Scientist: The target is a chorismate-binding protein from Porphyromonas.

Target sequence: MEPLLETFCLENKQLFHLKYHQDRVRWSTGQEIDISLFTKAIKSDPSYTLAQKGKWRVSVTYSPSSILSIRFVPYQVPEIGLLKPTTIKENFYSYKWADRSQFESIKKELPRGTEPLFILDGLVTDTSFTNVVLEKDGQLFTPKSYLLKGTKRCCLLDKGIIHECDITLEDLRHYDTIHLVNAMLSPHQLTLPIEAVL

Starting minibinder: MTQQEKNALLLAFNYLLALEGIEDNVMEIDGYIYYLDSKTGTLYQHDLATDEGSEATKEEFDDFAFKVQLRIAELEGYDYSDDQ

In silico complex, binder last:
Amino acid sequence: MEPLLETFCLENKQLFHLKYHQDRVRWSTGQEIDISLFTKAIKSDPSYTLAQKGKWRVSVTYSPSSILSIRFVPYQVPEIGLLKPTTIKENFYSYKWADRSQFESIKKELPRGTEPLFILDGLVTDTSFTNVVLEKDGQLFTPKSYLLKGTKRCCLLDKGIIHECDITLEDLRHYDTIHLVNAMLSPHQLTLPIEAVL
Amino acid sequence: MTQQEKNALLLAFNYLLALEGIEDNVMEIDGYIYYLDSKTGTLYQHDLATDEGSEATKEEFDDFAFKVQLRIAELEGYDYSDDQ
């Protein structure tokens, strides 16, 4: 099996959303791999000793049989100013592959600060690195047509903070703002007015 | 700070200095000069306003470690929009 990726948020010694990481590991591998193997490996990694304060992105590359590598990076919110609707023919990222070359190929055709917003069968899905959450009148909605089963997306749904619906590209103009969410990003942390969708 | 923590910071800082092409072992951040003793791994902080220096507290050590590794990520061209 090709290598898989799990990206954890480590903030002030706390690893977040372990339940959802457990669920995604099961989804990706078809196996019950105890998430404690991941957290134990993270806390035993030499880089953990320097990741005691602040927000860190902890990327774990793994296979069903082993943890292959762990990388700690202090987190900064990327600067994204525009979203470009980008039609795709199929969901090529339903599992979180460590190989992201398809995203890289698409992104290199875009100006700096412009992120693709993928459209599949006329429906809004994901960006290259986030699920999306649309806001209208203080209510939060997420496309049923996601590509990746994001850990933050699942958490927000379980808490009743966001609600699924079908969202066409044309529907976007009826919303006020779009939030980009992933393991590292909650709603309102990376947010664009809907007019930023080209 | 444990000796393990000090050794880890020394390795990261030396790597950063190599990436920057800096020949000395000092770094200025936000009105402070940081010096990492290569023999002991002890981090010292000098306040430029008072010209006084002391061993960094645990909090100051952890803050510096974050800044060192953030700068390393910047110099390596880390793309925060490349991973979900």

Colleague: Every structure and every effect on binding here is a computed prediction, not a measurement.

Scientist: The binder's loop residue Ser81 lies against target Pro78 and Phe129 and hydrogen-bonds to Lys107. What would you expect from S81D?

Colleague: Expect much weaker binding, with no reliable pose. Despite the nearby lysine, a larger, charged side chain probably fits this spot poorly.

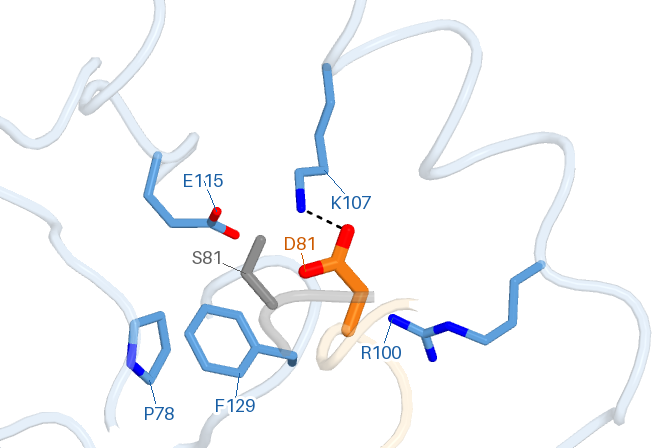
S81D beside target Pro78, Lys107 and Phe129, with the old side chain gray, the new one orange and target residues blue. The close-ups each come from a single predicted structure, whose polar contacts are dashed; only those that persist from model to model count as bonds in the text.

Scientist: Glu59, in the binder's second helix, forms a salt bridge with target Lys53. Should I expect E59D to boost binding?

Colleague: Yes, a boost is predicted, and this becomes the parent sequence. Asp59 keeps the same packing and salt bridge, so the contacts don't explain the gain.

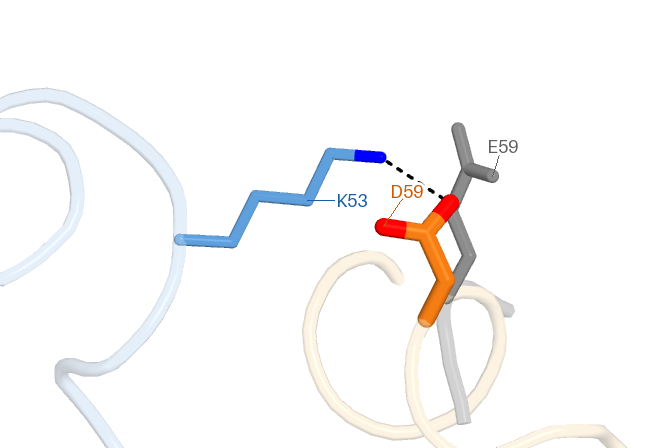
E59D beside target Lys53.

Scientist: Binder Tyr80 lies along target Val73 to Gln76 and Pro78, hydrogen-bonding to Pro74's backbone, while neighboring Ser81 holds target Lys107. How does Y80Q+S81N look?

Colleague: Poor; predicted binding deteriorates sharply, and the pose becomes uncertain. Losing the broad aromatic surface is a plausible cause, though either substitution could be responsible.

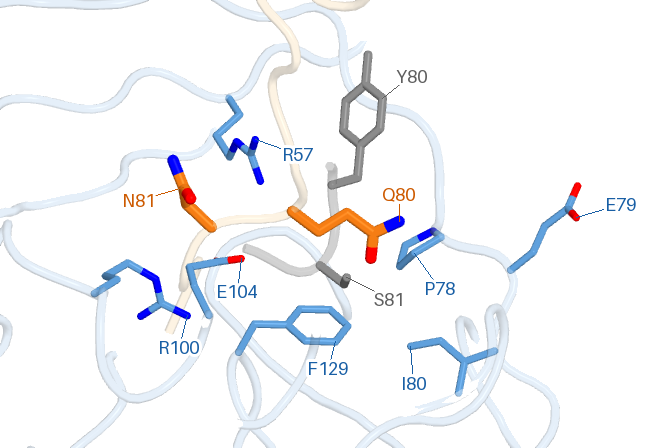
Y80Q+S81N near target Arg57, Pro78 and Phe129.

Scientist: Binder Leu70 rests on target Pro74 and Gln76, and binder Tyr78 on target Arg71 and Val73. What would you expect from L70Q+Y78D?

Colleague: Expect far weaker binding, without a dependable placement. Both substitutions trade hydrophobic surface for polar groups, which probably cover the target's proline and valine poorly.

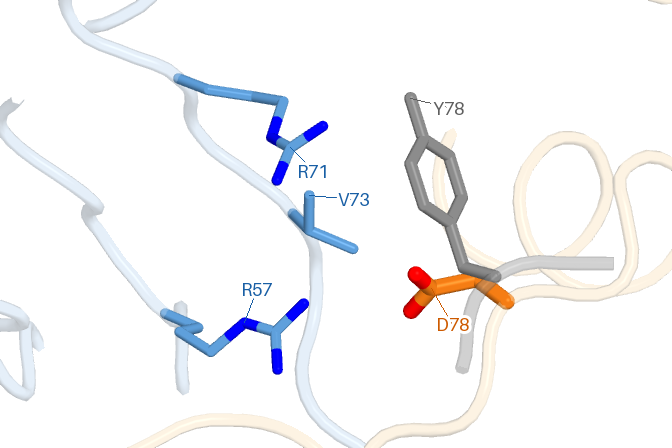
Y78D, overlaid on the parent's pose, near target Arg57, Arg71 and Val73.

Scientist: Leu9, in the binder's first helix, only grazes target Leu50. Should I expect L9P to boost binding?

Colleague: No, expect a steep decline and no settled pose. Proline lacks the backbone hydrogen a helix needs, so it probably distorts the binder itself.

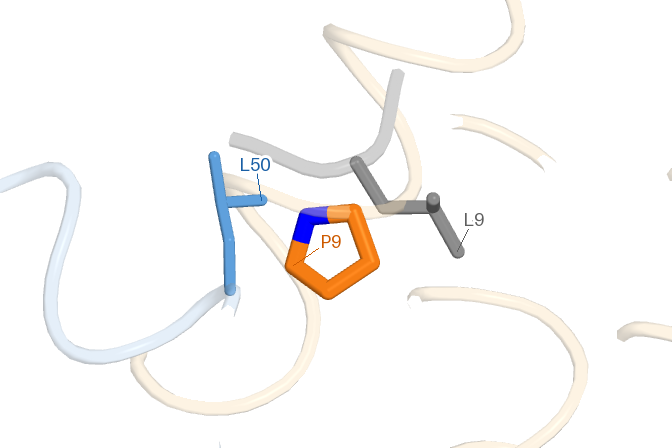
L9P beside target Leu50.

Scientist: How does L9Y+Q69N look? It changes that same leucine and binder Gln69, which touches target Trp56 and Pro74.

Colleague: Promising: predicted binding improves, and both substitutions enter the parent sequence. Tyr9 reaches target Thr49 and Leu50, binder Glu5 now meets Thr49 too, and Asn69 keeps the glutamine's partners. The larger ring may cover this target helix better, though its contribution isn't isolated.

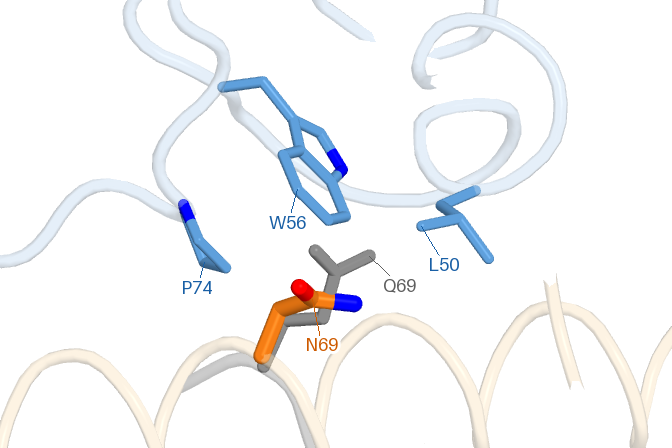
Q69N near target Leu50, Trp56 and Pro74.

Scientist: Binder Ala65 touches target Leu50, and the backbone of the binder's terminal Gln84 hydrogen-bonds to target Thr7. What would you expect from A65G+Q84Y?

Colleague: Expect weaker binding, likely. Tyr84 settles among target residues including Tyr93, Phe129 and Leu148, but Gly65 loses target Leu50, and binder Tyr9 loses target Thr49. Glycine removes a methyl group and can loosen a helix, which may outweigh the tyrosine's new contacts.

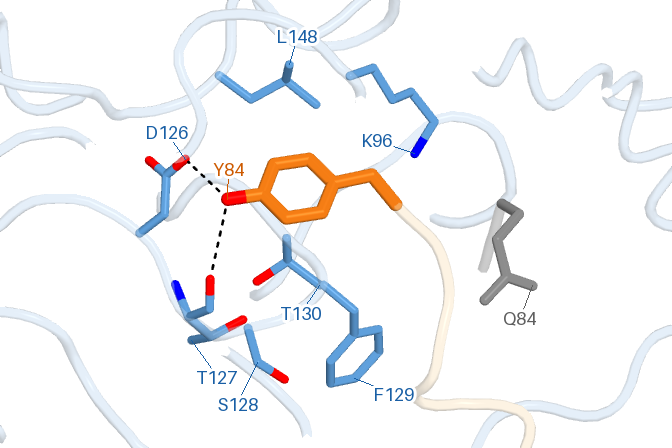
Q84Y near target Asp126, Phe129 and Leu148, with the old binder overlaid on the new pose.

Scientist: Phe13, in the binder's first helix, makes no lasting target contact. Should I expect F13T to boost binding?

Colleague: No, expect a decline. Thr13 also stays off the target, while binder Tyr9 loses target Thr49. The smaller, branched threonine may support the helix less well.

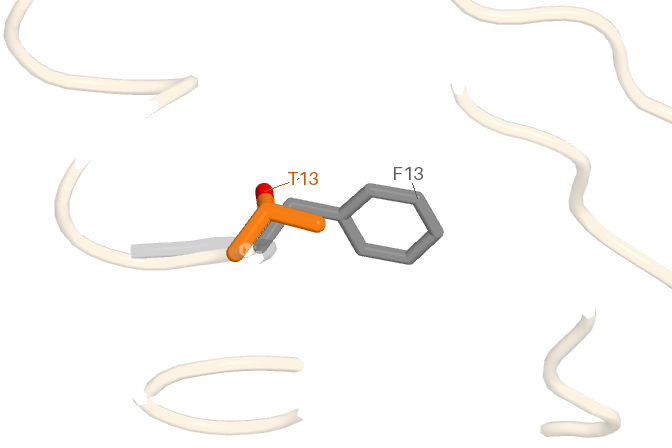
F13T, with no target residue close enough to draw.

Scientist: Binder Ala8 sits against target Thr49 and Leu50, and binder Asp79 pairs with target Lys107. How does A8K+D79T look?

Colleague: Poor; modelled binding falls sharply, with no trustworthy pose. Lysine may crowd a snug spot, and threonine cannot keep the salt bridge. Either could account for the loss.

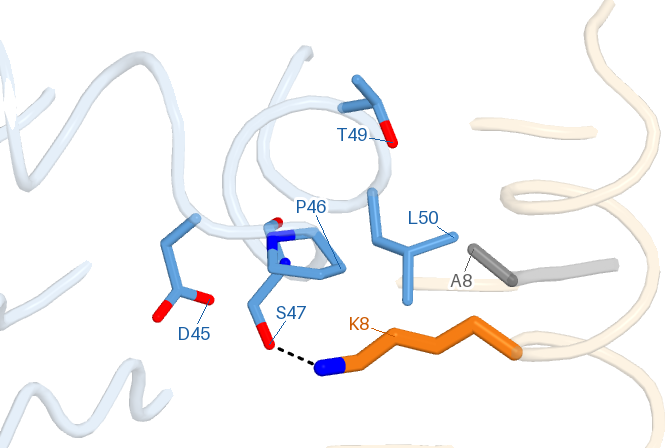
A8K near target Pro46, Thr49 and Leu50.

Scientist: Lys58, in the binder's second helix, has no regular target partner, and binder Gln84 still bonds to target Thr7. What would you expect from K58E+Q84Y?

Colleague: Expect stronger binding, probably, and this candidate becomes the parent sequence. Tyr84 nestles among target Tyr93, Phe103, Ser128, Phe129, Thr130 and Leu148, hydrogen-bonding to Asp126 and the backbones of Thr127 and Ala183. Binder Asp83 stops resting on target Arg57, and Glu58 gains no partner. Tyrosine seems to suit a pocket offering both hydrophobic walls and polar groups, although the charge reversal could help indirectly.

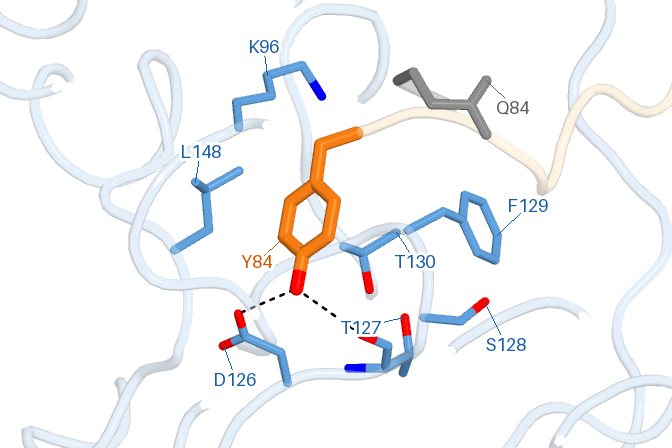
Q84Y near target Asp126, Thr127 and Phe129, with the old binder overlaid on the new pose.

Scientist: Neither Phe13 nor Leu19 in the binder's first helix consistently touches the target. Should I expect F13T+L19D to boost binding?

Colleague: No, expect a large decline and an uncertain pose. These hydrophobic residues may stabilize the binder's own fold, where a charged aspartate could be disruptive.

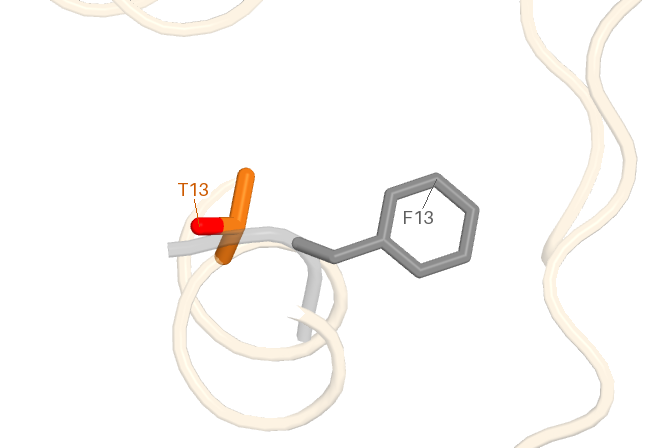
F13T, with no target residue within drawing range.

Scientist: Gly21 is in a binder loop without steady target contact, while binder Leu70 covers target Pro74 and Gln76. How does G21R+L70E look?

Colleague: Poor; predicted binding deteriorates greatly, and no convincing pose emerges. Glutamate seems an awkward partner for the target's proline ring, but replacing the flexible glycine could also matter.

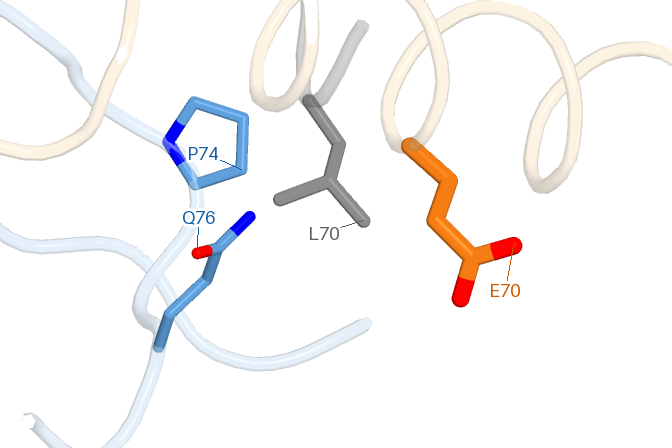
L70E beside target Pro74 and Gln76.

Scientist: What would you expect from F13T+L70E, changing that same leucine along with the binder's noncontacting Phe13?

Colleague: Expect much weaker binding, again with no clear placement. F13T alone costs less in an earlier parent, which suggests that a charge at position 70 adds harm.

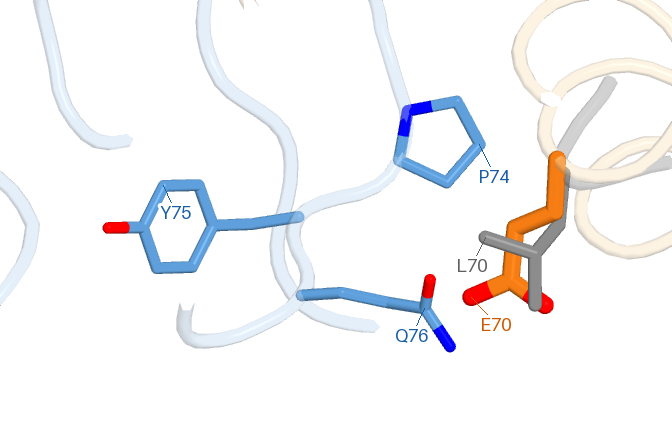
L70E, overlaid on the parent's pose, near target Pro74, Tyr75 and Gln76.

Scientist: Binder Ala8 now touches target Leu50, and binder Asn69 touches target Trp56 and Pro74. Should I expect A8H+N69Q to boost binding?

Colleague: No, expect a severe decline, without a reliable pose. Earlier parents accommodate Gln69, so suspicion falls on histidine's bulk, though this pair doesn't prove it.

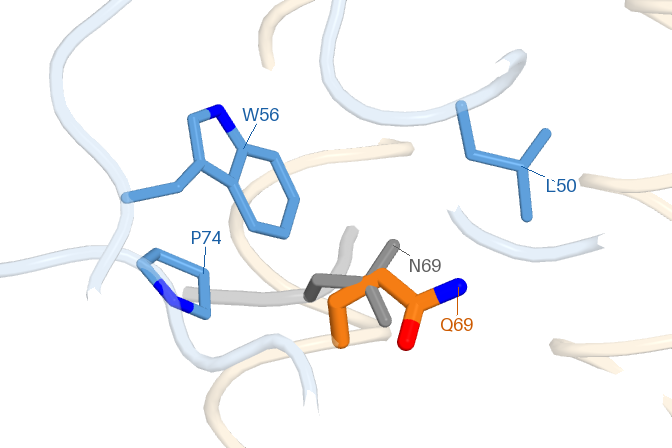
N69Q near target Leu50, Trp56 and Pro74.

Scientist: Binder Gln4 brushes target Ser44 and Pro46. Binder Asp83 hydrogen-bonds to target Thr7 and Ser59 and forms a salt bridge with Lys96. How does Q4S+D83P look?

Colleague: Poor; computed binding drops a long way. Ser4 has no lasting contact, while Pro83 lies against target Leu5 and Arg100 and bonds through its backbone to Arg57. Binder Tyr84 gains target Asn182 but loses packing against Phe103 and Asp126. Losing the aspartate's polar network seems the likelier cause.

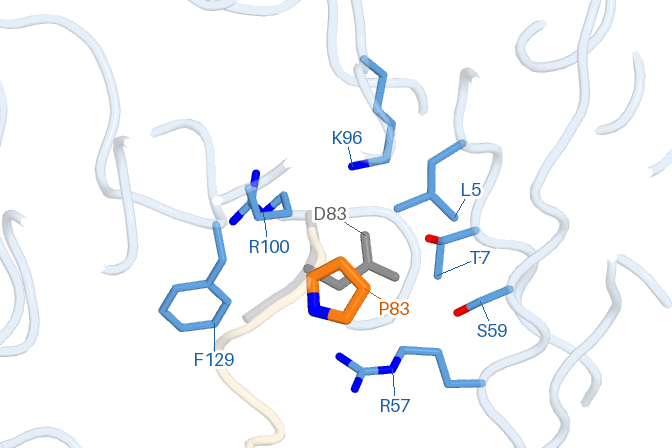
D83P near target Thr7, Arg57, Ser59 and Lys96.

Scientist: What would you expect from G21R alone, at that binder loop position with no regular target partner?

Colleague: Expect far weaker binding. Arg21 finds no partner either, so contacts offer no explanation. The loop may need a backbone shape that glycine adopts more easily.

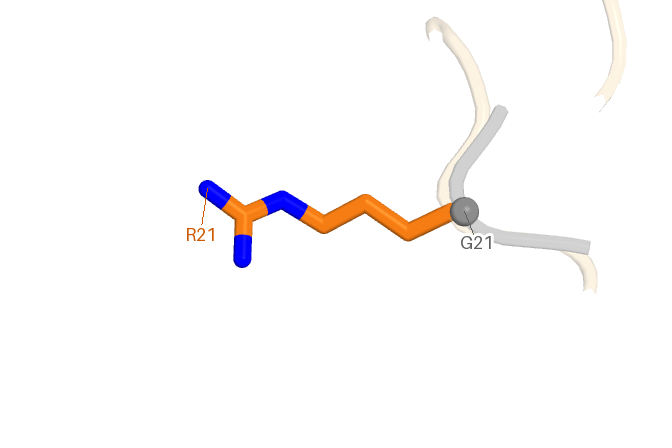
G21R, with no target residue near enough to show.

Scientist: Binder Asp79 pairs with target Lys107, and binder Tyr84 fills the pocket around target Phe129. Should I expect D79E+Y84R to boost binding?

Colleague: No, expect a large decline, with the pose unresolved. Glutamate keeps the charge but lengthens its reach, while arginine puts a flexible cation in the ring's place. The latter looks more disruptive, though neither is isolated.

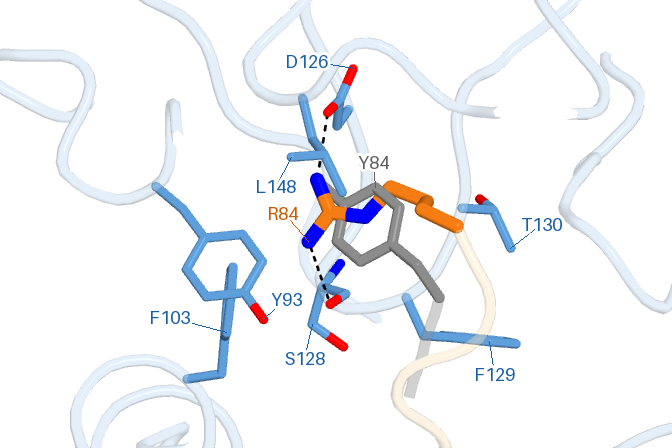
Y84R near target Tyr93, Phe103, Asp126 and Phe129.

Scientist: Which candidate is best overall?

Colleague: The one carrying L9Y+K58E+E59D+Q69N+Q84Y. It is predicted to bind far better than the starting design, with a confidently modelled interface.

Its sequence: MTQQEKNAYLLAFNYLLALEGIEDNVMEIDGYIYYLDSKTGTLYQHDLATDEGSEATEDEFDDFAFKVNLRIAELEGYDYSDDY

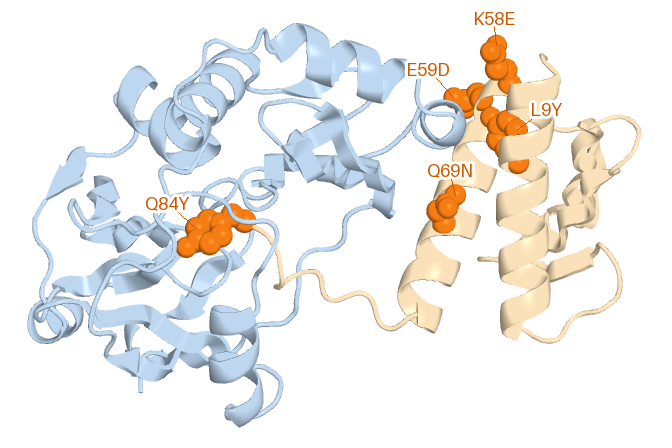
The final complex, with the target pale blue, the binder pale orange and side chains that differ from the start as orange spheres.

Scientist: So what does this target want from a binder?

Colleague: The predictions favor helices that cover its hydrophobic patches, followed by an aromatic, acidic tail. Around target Leu50, that means small alanines at binder positions 8 and 65 and a tyrosine at 9. Binder Phe66, Asn69 and Leu70 cover the area around target Trp56 and Pro74. Binder Asp59 and Asp63 pair with target Lys53, and binder Glu76 with target Arg71.

In the tail, they favor tyrosines at 78 and 80 against target Val73, a small serine at 81, and a tyrosine at 84 for the pocket by target Asp126 and Phe129. Aspartates at 79, 82 and 83 meet target Lys107, Arg100 and Lys96, respectively.

They disfavor proline at binder position 9, aspartate at 81, threonine at 13 and arginine at 21, even though the last two lie outside the interface. Less certainly, because the evidence comes from paired substitutions, they argue against bulk at 8, charge at 19, glycine at 65, polar residues at 70, and giving up Asp83 or the tail's tyrosines.